Client: My target is a glycosyltransferase from Bacteroides heparinolyticus, possibly just one domain. The site spans a helix, nearby loops and strands, and the N-terminus.

Target: MKMKIAYCIPALYYPSGMERVLTMKANYLARQGHEIHIIITDGGDKKPYFPLDESVKVHQLNIDFEEPYKHFLLCRLWLYRQRMYKLKERLSVCLSHIQPDITISLLRRDINIIDRMKDGSIKIGEIHFDRLHYRYFNARWLPSVLNSYIQRRWMGNLVRELRKLSKFVVLTYEDLAYWTELDNVMVIPNPASFFP

Starting antibody Fv: VH: QVQLVQSGAEVKKPGASVKVSCKASGYTFTDHRIHWVRQAPGQRLEWMGWINPNIGNTKYSQKFQGRVTITRDTSASTAYMELSSLRSEDTAVYYCAGYRYDGRTGELRDYWGQGTLVTVSS VL: DIQMTQSPSTLSASVGDRVTITCRASQSALKYLAWYQQKPGKAPKLLIYDASKLQSGVPSRFSGSGSGTEFTLTISSLQPDDFATYYCQQLVRQPWTFGQGTKVEIK

Predicted complex (target, then binder):
């Protein structure tokens, strides 16, 4: 059965594990006859670092979350809020045009709004790193108690958003043990683990 | 020449169920959502739910949750809407509708069935 | 639920008149608003989506504007084919609710 699948990732020009895993998975699924879309927010016209199958369609929303870091704190918060509003609008339009069967968040900024998209796709979260390395917060200028409080709040917000999704995909059965507060978790091994 | 053709008018008693069909032609049935919308005489349009015919998932308006079931048969290019526990206030014209988005041009077109009058009376 | 209120409920106009129909949402719909035209005994027809985008094949005398809680449909020069009932629909939050309609009649 042919599926239409949309992935959300900030950019494709970095040589990181997340971009590599997504690219390998997208190419594999495309070669199996699925229609694959990748939706990015940053990086302008920069080319994907890892080669994509020609049938994979890339959609650049041009949000540019990197620009606000050049400003003082209050301005950065305001610009970030504007960027999130723009993301909500442009992602909604993009998904409505694609009309995918499934939309997959890789747990970046889109995770906070993806459940509110009205395109009618099944919403899935997928993590490419273990929980211990995701949403880590430690500001050296803050007390450890405050750092721990902020860390717990940030992770709690993520868990709340993940509960709203149809499924949350992890890479290994060991990873499954880190997410005991969720009842919608499943294990799907990374295809790269078959090609050492 | 996209076309949605609905089944004929029905008369039902309170407490019964009705199942309205919507046969699609002129496009690939699994590519687009099918929506169900009803209109009681002299009243506003009311969205009931939709189905993605490719994978069969649905969304329903909370008002109809528990009473409405939307299904499809991909081999017949047909969607179905079943409404149970009928009341007199369910008397309405029931429409199926869809739309197609052309990603190249950005154009959107809607297409509607002719409507199916369902009358609920003692 | 987001309640949609149209005004006026009925409007009498002559061919050539400029017609404006207003739709108010009880909560922000952002830009996710559609306008439909419906003639007696017929299914509705989409005119405008995303508040201001004209569906292909709809005459250019139709236009839409607004965002948030207030939206308008404008017919710049009313034609005989435009006598119908018009509905707005918000698409931001399920259930996707419609306005009560505005009937445009011959004066």
């Amino acid at each position: 059965m042919k599926m239409k699948i949309a992935y959300c990732i900030p950019a494709l020009y970095y040589p990181s594990g997340m971009e590599r895993v997504l690219t390998m998975k997208a190419n594999y699924l495309a070669r199996q006859g699925h229609e694959i879309h990748i939706i990015i927010t940053d990086g302008g016209d920069k080319k994907p670092y890892f080669p994509l199958d020609e049938s994979v369609k890339v959609h650049q929303l041009n949000i540019d979350f990197e620009e606000p870091y050049k400003h003082f704190l209050l301005c950065r918060l305001w610009l970030y809020r504007q960027r999130m509003y723009k993301l909500k609008e442009r992602l909604s339009v993009c998904l409505s045009h694609i009309q995918p069967d499934i939309t997959i968040s890789l747990l970046r900024r889109d995770i906070n709004i993806i459940d509110r998209m009205k395109d009618g796709s099944i919403k899935i979260g997928e993590i490419h790193f273990d929980r211990l390395h995701y949403r880590y917060f430690n500001a050296r200028w803050l007390p450890s108690v405050l750092n721990s409080y902020i860390q717990r709040r940030w992770m709690g917000n993520l868990v709340r958003e993940l509960r709203k999704l149809s499924k949350f995909v992890v890479l290994t059965y060991e990873d499954l043990a880190y997410w005991t507060e969720l009842d919608n978790v499943m294990v799907i091994p990374n295809p790269a683990s078959f090609f050492p | 020449q996209v076309q949605l053709v609905q089944s004929g008018a029905e008369v039902k008693k309170p407490g019964a169920s009705v199942k309205v069909s919507c046969k699609a032609s002129g496009y690939t049935f699994t590519d687009h959502r099918i929506h169900w919308v009803r209109q009681a005489p002299g009243q506003r349009l009311e969205w009931m739910g939709w189905i993605n015919p490719n994978i069969g998932n649905t969304k329903y308006s909370q008002k109809f949750q528990g009473r409405v079931t939307i299904t499809r048969d991909t081999s017949a290019s047909t969607a179905y809407m079943e409404l149970s526990s009928l009341r007199s206030e369910d008397t309405a014209v029931y429409y199926c509708a869809g739309y197609r988005y052309d990603g190249r041009t950005g154009e959107l077109r809607d297409y509607w069935g002719q409507g199916t009058l369902v009358t609920v009376s003692s | 639920d987001i309640q949609m209120t149209q005004s006026p409920s009925t409007l009498s106009a002559s061919v050539g008149d400029r017609v404006t129909i207003t739709c108010r949402a009880s909560q922000s719909a952002l830009k996710y608003l559609a306008w439909y035209q419906q003639k007696p005994g017929k299914a509705p027809k989409l005119l405008i989506y995303d508040a201001s985008k004209l569906q292909s094949g709809v005459p250019s005398r139709f236009s839409g504007s607004g965002s948030g809680t207030e939206f308008t449909l404008t017919i710049s020069s009313l034609q005989p084919d435009d006598f119908a009932t018009y509905y707005c629909q918000q698409l931001v939050r399920q259930p996707w609710t419609f306005g009560q309609g505005t009937k445009v009649e011959i004066k």

Consultant: Every structure and binding effect here is a computed prediction, not a measurement. Numbering runs sequentially along each chain.

Client: Is heavy Arg100Tyr with light Leu30Tyr less sticky toward the target?

Consultant: No, it is predicted to be stickier. Light Leu30 only grazes target Tyr85, whereas the larger tyrosine rests against Tyr85 and Glu89. Heavy position 100 makes no steady contact either way. Better helix coverage may explain the gain. This becomes the parent sequence, the best so far, on which further mutants build.

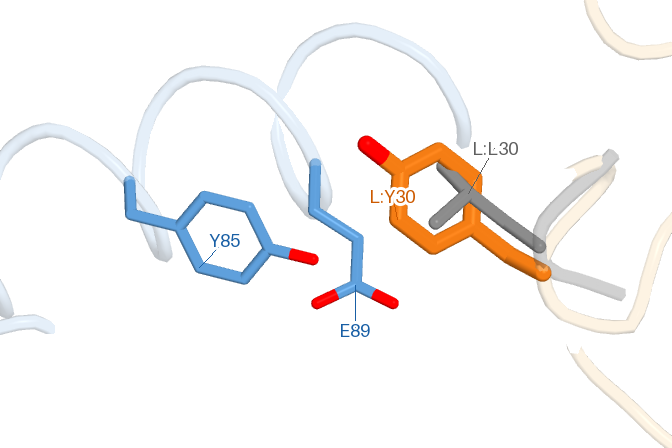
Light Leu30Tyr beside target Tyr85 and Glu89, with old side chains gray, new ones orange and target residues blue. These views use one predicted model apiece and draw its polar contacts as dashes; some don't hold up in repeat predictions, and the text doesn't count them.

Client: How does heavy Ile55Leu/Asn57Val affect the favourability of binding?

Consultant: Predicted favourability drops sharply, with no reliable pose. In the parent, Ile55 nestles against target Met3, Asp101 and Ile122, while Asn57 hydrogen-bonds to the Gly120 backbone. Valine's side chain cannot make that bond, and leucine branches differently, so either could be responsible.

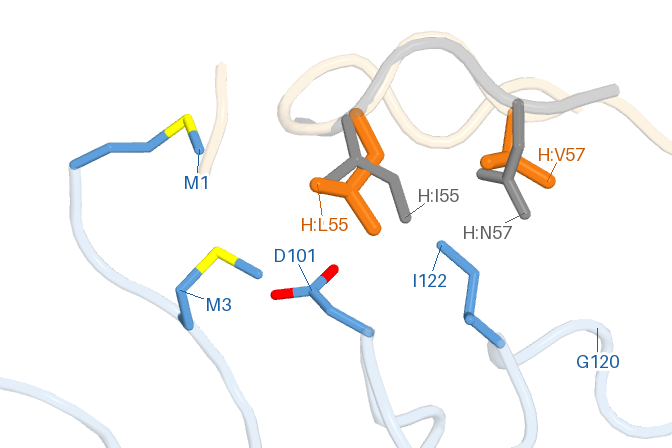
Heavy Ile55Leu/Asn57Val near target Met3, Asp101, Gly120 and Ile122.

Client: Would light Tyr30Gly/Tyr32Asp help engagement?

Consultant: No, it should hinder it badly, and no convincing pose emerges. Tyr30 covers target Tyr85 and Glu89, and Tyr32 covers Val93. Removing both rings probably strips away packing on the helix.

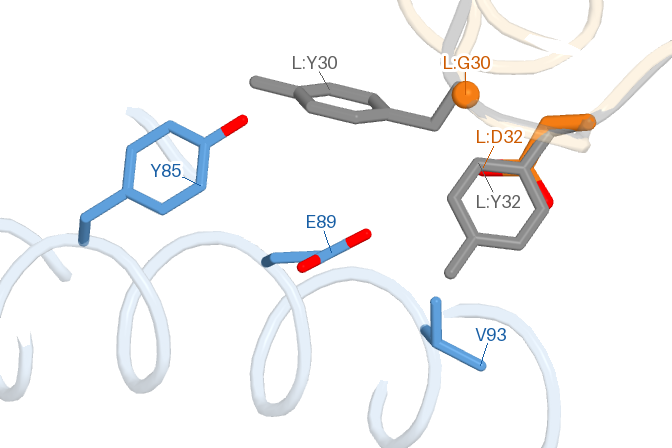
Light Tyr30Gly/Tyr32Asp on the earlier pose, with target Tyr85, Glu89 and Val93.

Client: Does heavy His32Tyr/Ile34Thr/Gly106Asp with light Arg93Tyr retain less affinity?

Consultant: No, it is predicted to hold more. Light Arg93 merely brushes target Lys118, while tyrosine lies against hydrophobic Val93. Heavy positions 32 and 34 make no steady contact, and Asp106 newly skims target Lys57. The pose shifts: heavy Tyr100 gains a hydrogen bond to target Lys2, heavy Trp50 and Asn54 gain packing, and heavy Ile55 leaves target Met3. Credit cannot be divided, and all four replacements carry forward.

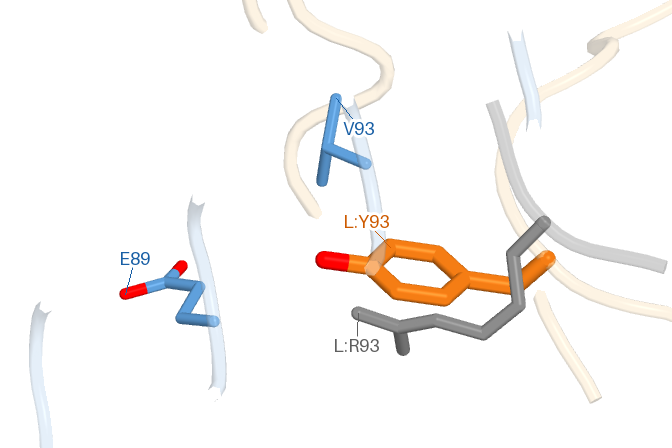
Light Arg93Tyr beside target Glu89 and Val93.

Client: What affinity change is expected for heavy Tyr99Asn with light Trp96Tyr?

Consultant: A predicted increase. Heavy Tyr99 has no steady partner, but the compact asparagine hydrogen-bonds to target Gln99, a plausible source of the gain. Light position 96 trades a faint touch on target Gln99 for one on Ser96. Both replacements stay.

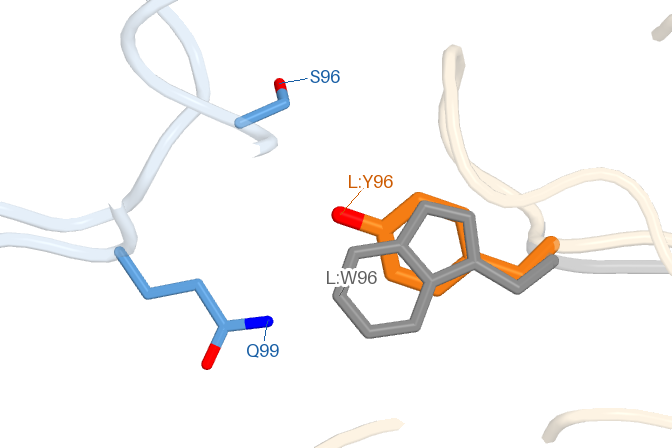
Light Trp96Tyr near target Ser96 and Gln99.

Client: Is binding diminished by light Asp50Asn/Val92Trp?

Consultant: Yes, in the prediction. Position 50 hardly reaches target His97 either way. Tryptophan extends valine's contact with target Val93 to Ser92 and Ser96, and light Tyr93 picks up target Lys118. However, heavy Trp50, Asn54 and Lys59 lose packing on the target's loops. Bulk on one side may unseat the other.

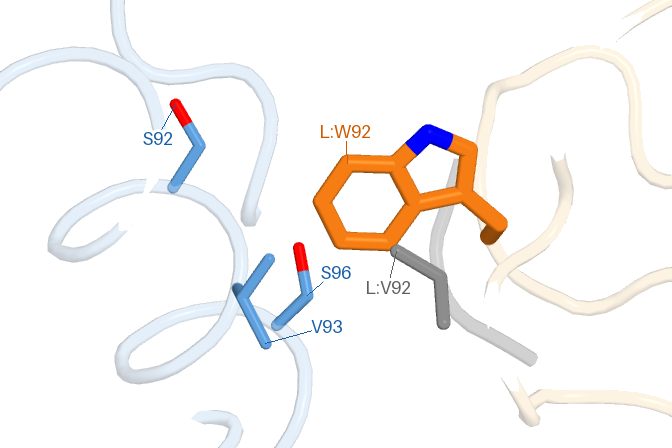
Light Val92Trp against target Ser92, Val93 and Ser96.

Client: Is heavy Arg33Tyr/Asp106Ser less sticky?

Consultant: Yes, far less by prediction, without a dependable pose. Arg33 leans on target Gln99 and hydrogen-bonds to the Pro100 and Asp119 backbones, a job suited to its long reach and multiple donors. Asp106 only grazes target His97, so losing the arginine is the likelier cause.

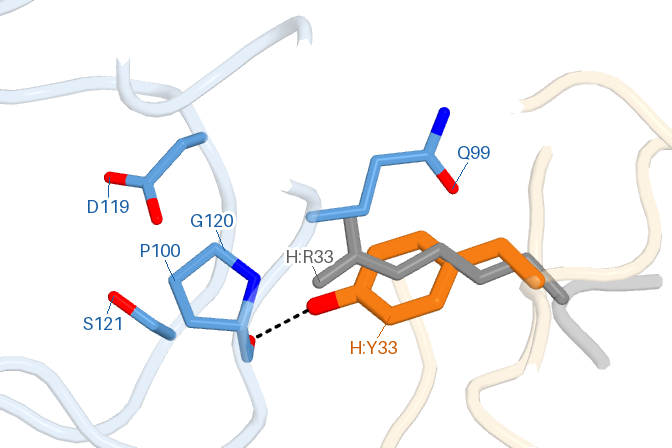
Heavy Arg33Tyr near target Gln99, Pro100 and Asp119.

Client: How does heavy Arg33Asn with light Tyr32Glu affect favourability?

Consultant: Computed favourability falls steeply, and the pose is uncertain. Asparagine is probably too short to bridge the two target loops, while glutamate removes a ring lying on target Val93 and His97.

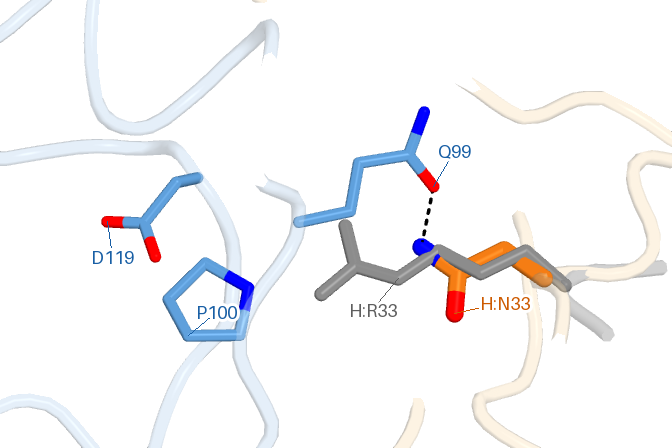
Heavy Arg33Asn near target Gln99, Pro100 and Asp119.

Client: Would heavy Thr34Ile/Tyr100Arg help engagement?

Consultant: No, it should hinder it greatly. Position 34 has no steady contact either way. Tyr100 hydrogen-bonds to target Lys2 and Glu35; arginine forms a salt bridge with Glu35 but brings positive charge near Lys4. Heavy Tyr101 loses its bond to that lysine, and heavy Trp50 and Lys59 lose packing. This mixed-charge patch seems to prefer a neutral hydroxyl.

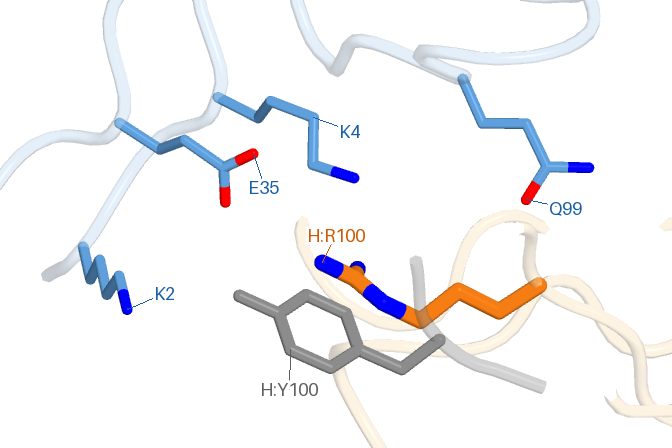
Heavy Tyr100Arg among target Lys2, Lys4 and Glu35.

Client: Does heavy Asn99Ser/Tyr101Asp retain less affinity?

Consultant: Yes, much less is predicted, with no trustworthy pose. Asn99 bonds to target Gln99. Tyr101 lies against target His97 and Ile98, hydrogen-bonds to His97 and, through its backbone, to Lys4. A small charged aspartate is unlikely to replace that packing, and serine may fall short of Gln99.

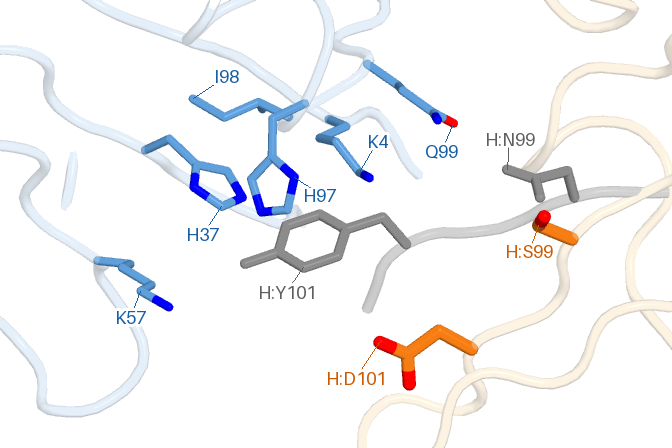
Heavy Asn99Ser/Tyr101Asp on the earlier pose, near target Lys4, His97, Ile98 and Gln99.

Client: What change is expected for heavy Asp31Asn/Arg33Tyr?

Consultant: A predicted decrease in affinity. Position 31 loses its light touch on target Lys2. Here Tyr33 keeps arginine's contacts with target Gln99, Pro100 and Asp119, so contacts alone explain little. Removing the charges may matter.

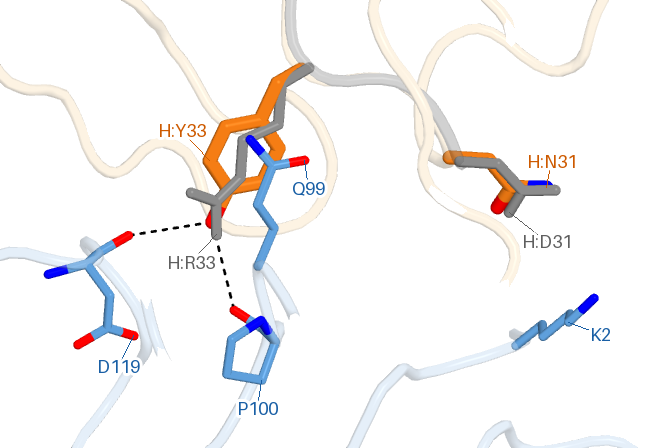
Heavy Asp31Asn/Arg33Tyr near target Lys2, Gln99, Pro100 and Asp119.

Client: Is binding diminished by heavy Gly56Asp/Asp110Ala?

Consultant: No, it is predicted to be enhanced. Neither position contacts the target steadily, before or after. Elsewhere, heavy Asp31 gains a salt bridge with target Lys2, while heavy Lys59 leaves target Lys118. The effect looks indirect, perhaps through loop shape. This mutant becomes the parent sequence.

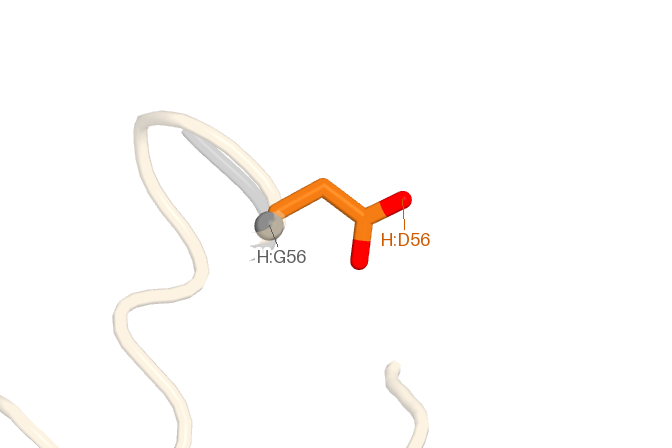
Heavy Gly56Asp, with no target residue close enough to draw.

Client: Is heavy Ile55Thr/Tyr100Arg with light Tyr30Leu/Tyr93Arg less sticky?

Consultant: Yes, predicted stickiness plummets, and no credible pose remains. Threonine offers less hydrophobic surface to target Met3 and Ile122. The mutant also removes heavy Tyr100's hydrogen-bonding hydroxyl and light Tyr30, which now bonds to target Glu89 and covers Val93. Light Tyr93 only skims the helix. No single replacement can be blamed.

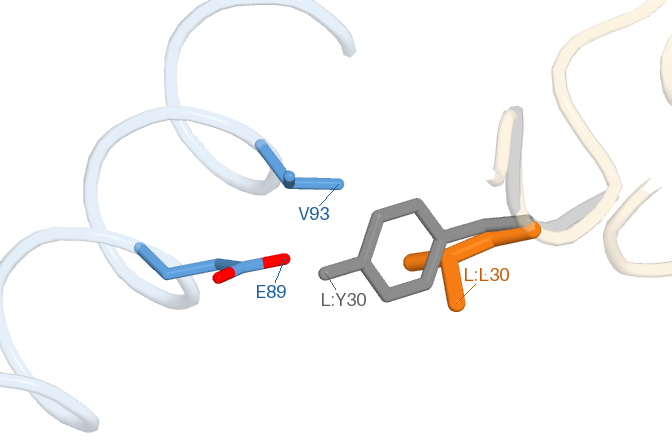
Light Tyr30Leu on the earlier pose, beside target Glu89 and Val93.

Client: How does heavy Tyr101Ile/Gly103Glu affect favourability?

Consultant: It goes far down in the prediction. Isoleucine scarcely reaches target His97, losing tyrosine's packing and bonds. Gly103's backbone bonds to target Glu35, whereas glutamate just brushes Lys57, perhaps repelled by Glu35. The pose shifts, and heavy Asp31 and Tyr100 both release target Lys2.

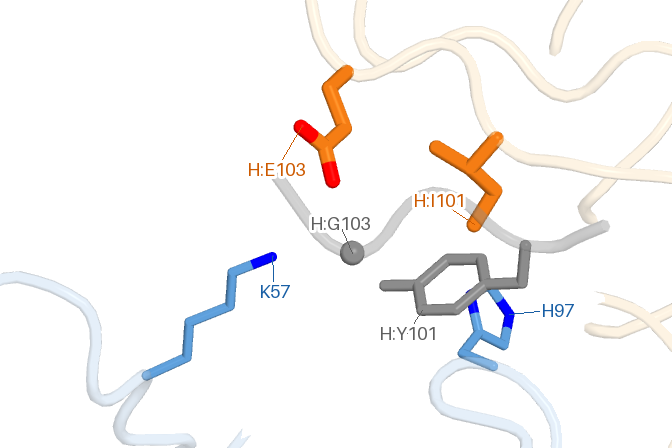
Heavy Tyr101Ile/Gly103Glu near target Lys57 and His97.

Client: Would heavy Arg33Tyr/Asp106Tyr with light Tyr32His/Val92Ser help engagement?

Consultant: No, it should hinder it severely, and the pose is unresolved. Heavy Arg33's loop bridge is disturbed, and a ring replaces the marginal Asp106. Light Tyr32 and Val92, both resting on target Val93, become smaller and more polar, which probably suits it poorly.

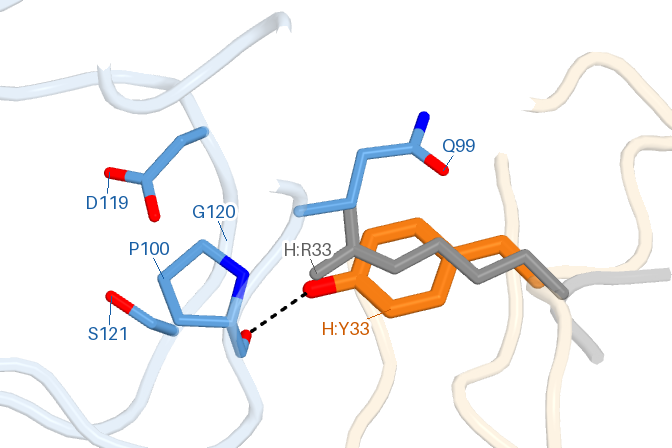
Heavy Arg33Tyr near target Gln99, Pro100 and Asp119.

Client: Does heavy Arg33His/Tyr100Phe retain less affinity?

Consultant: Yes, far less is predicted. Histidine contacts target Gln99 but loses the bonds to Pro100 and Asp119. Phenylalanine, lacking the hydroxyl, loses target Lys2 and Glu35. The pose shifts and heavy Tyr101's hydrogen bonds break; new ones elsewhere apparently cannot compensate.

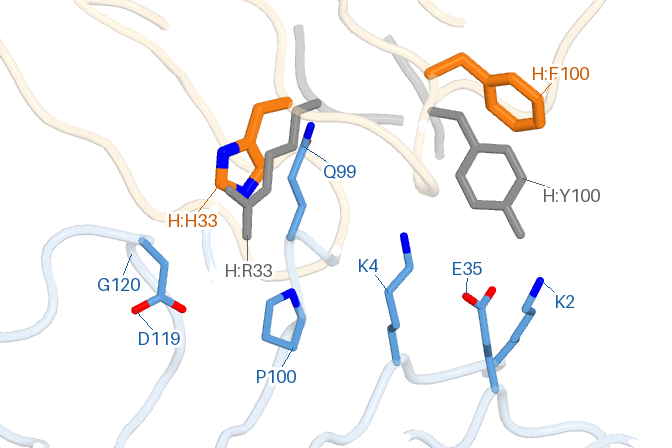
Heavy Arg33His/Tyr100Phe near target Lys2, Glu35, Gln99, Pro100 and Asp119.

Client: Which design is best overall?

Consultant: The parent sequence completed by heavy Gly56Asp/Asp110Ala. Its predicted binding far exceeds that of the start, and its modelled interface is confident.

Final design: VH: QVQLVQSGAEVKKPGASVKVSCKASGYTFTDYRTHWVRQAPGQRLEWMGWINPNIDNTKYSQKFQGRVTITRDTSASTAYMELSSLRSEDTAVYYCAGNYYDGRTDELRAYWGQGTLVTVSS VL: DIQMTQSPSTLSASVGDRVTITCRASQSAYKYLAWYQQKPGKAPKLLIYDASKLQSGVPSRFSGSGSGTEFTLTISSLQPDDFATYYCQQLVYQPYTFGQGTKVEIK

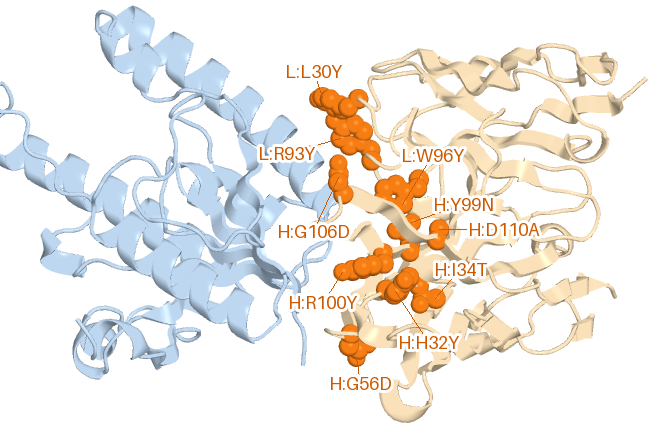
The final complex, target pale blue and binder pale orange, with side chains changed from the start as orange spheres.

Client: So what does this target want?

Consultant: Replacements came in groups, so individual roles are inferred. On the target helix around Glu89, Val93 and His97, the predictions favor tyrosines at light 30, light 32 and heavy 101, with a compact valine at light 92. For the target's loops, they favor heavy Arg33, Asn52, Asn54 and Asn57 as hydrogen bonders, with heavy Trp50 and Ile55 supplying packing. Around target Lys2 and Glu35, they favor heavy Asp31's charge, Tyr100's hydroxyl and an unobstructed Gly103, with heavy Asn99 reaching target Gln99.

They argue against replacing heavy Arg33, putting acids in place of the helix-facing rings, enlarging light 92, or bringing positive charge to heavy 100 beside target Lys4.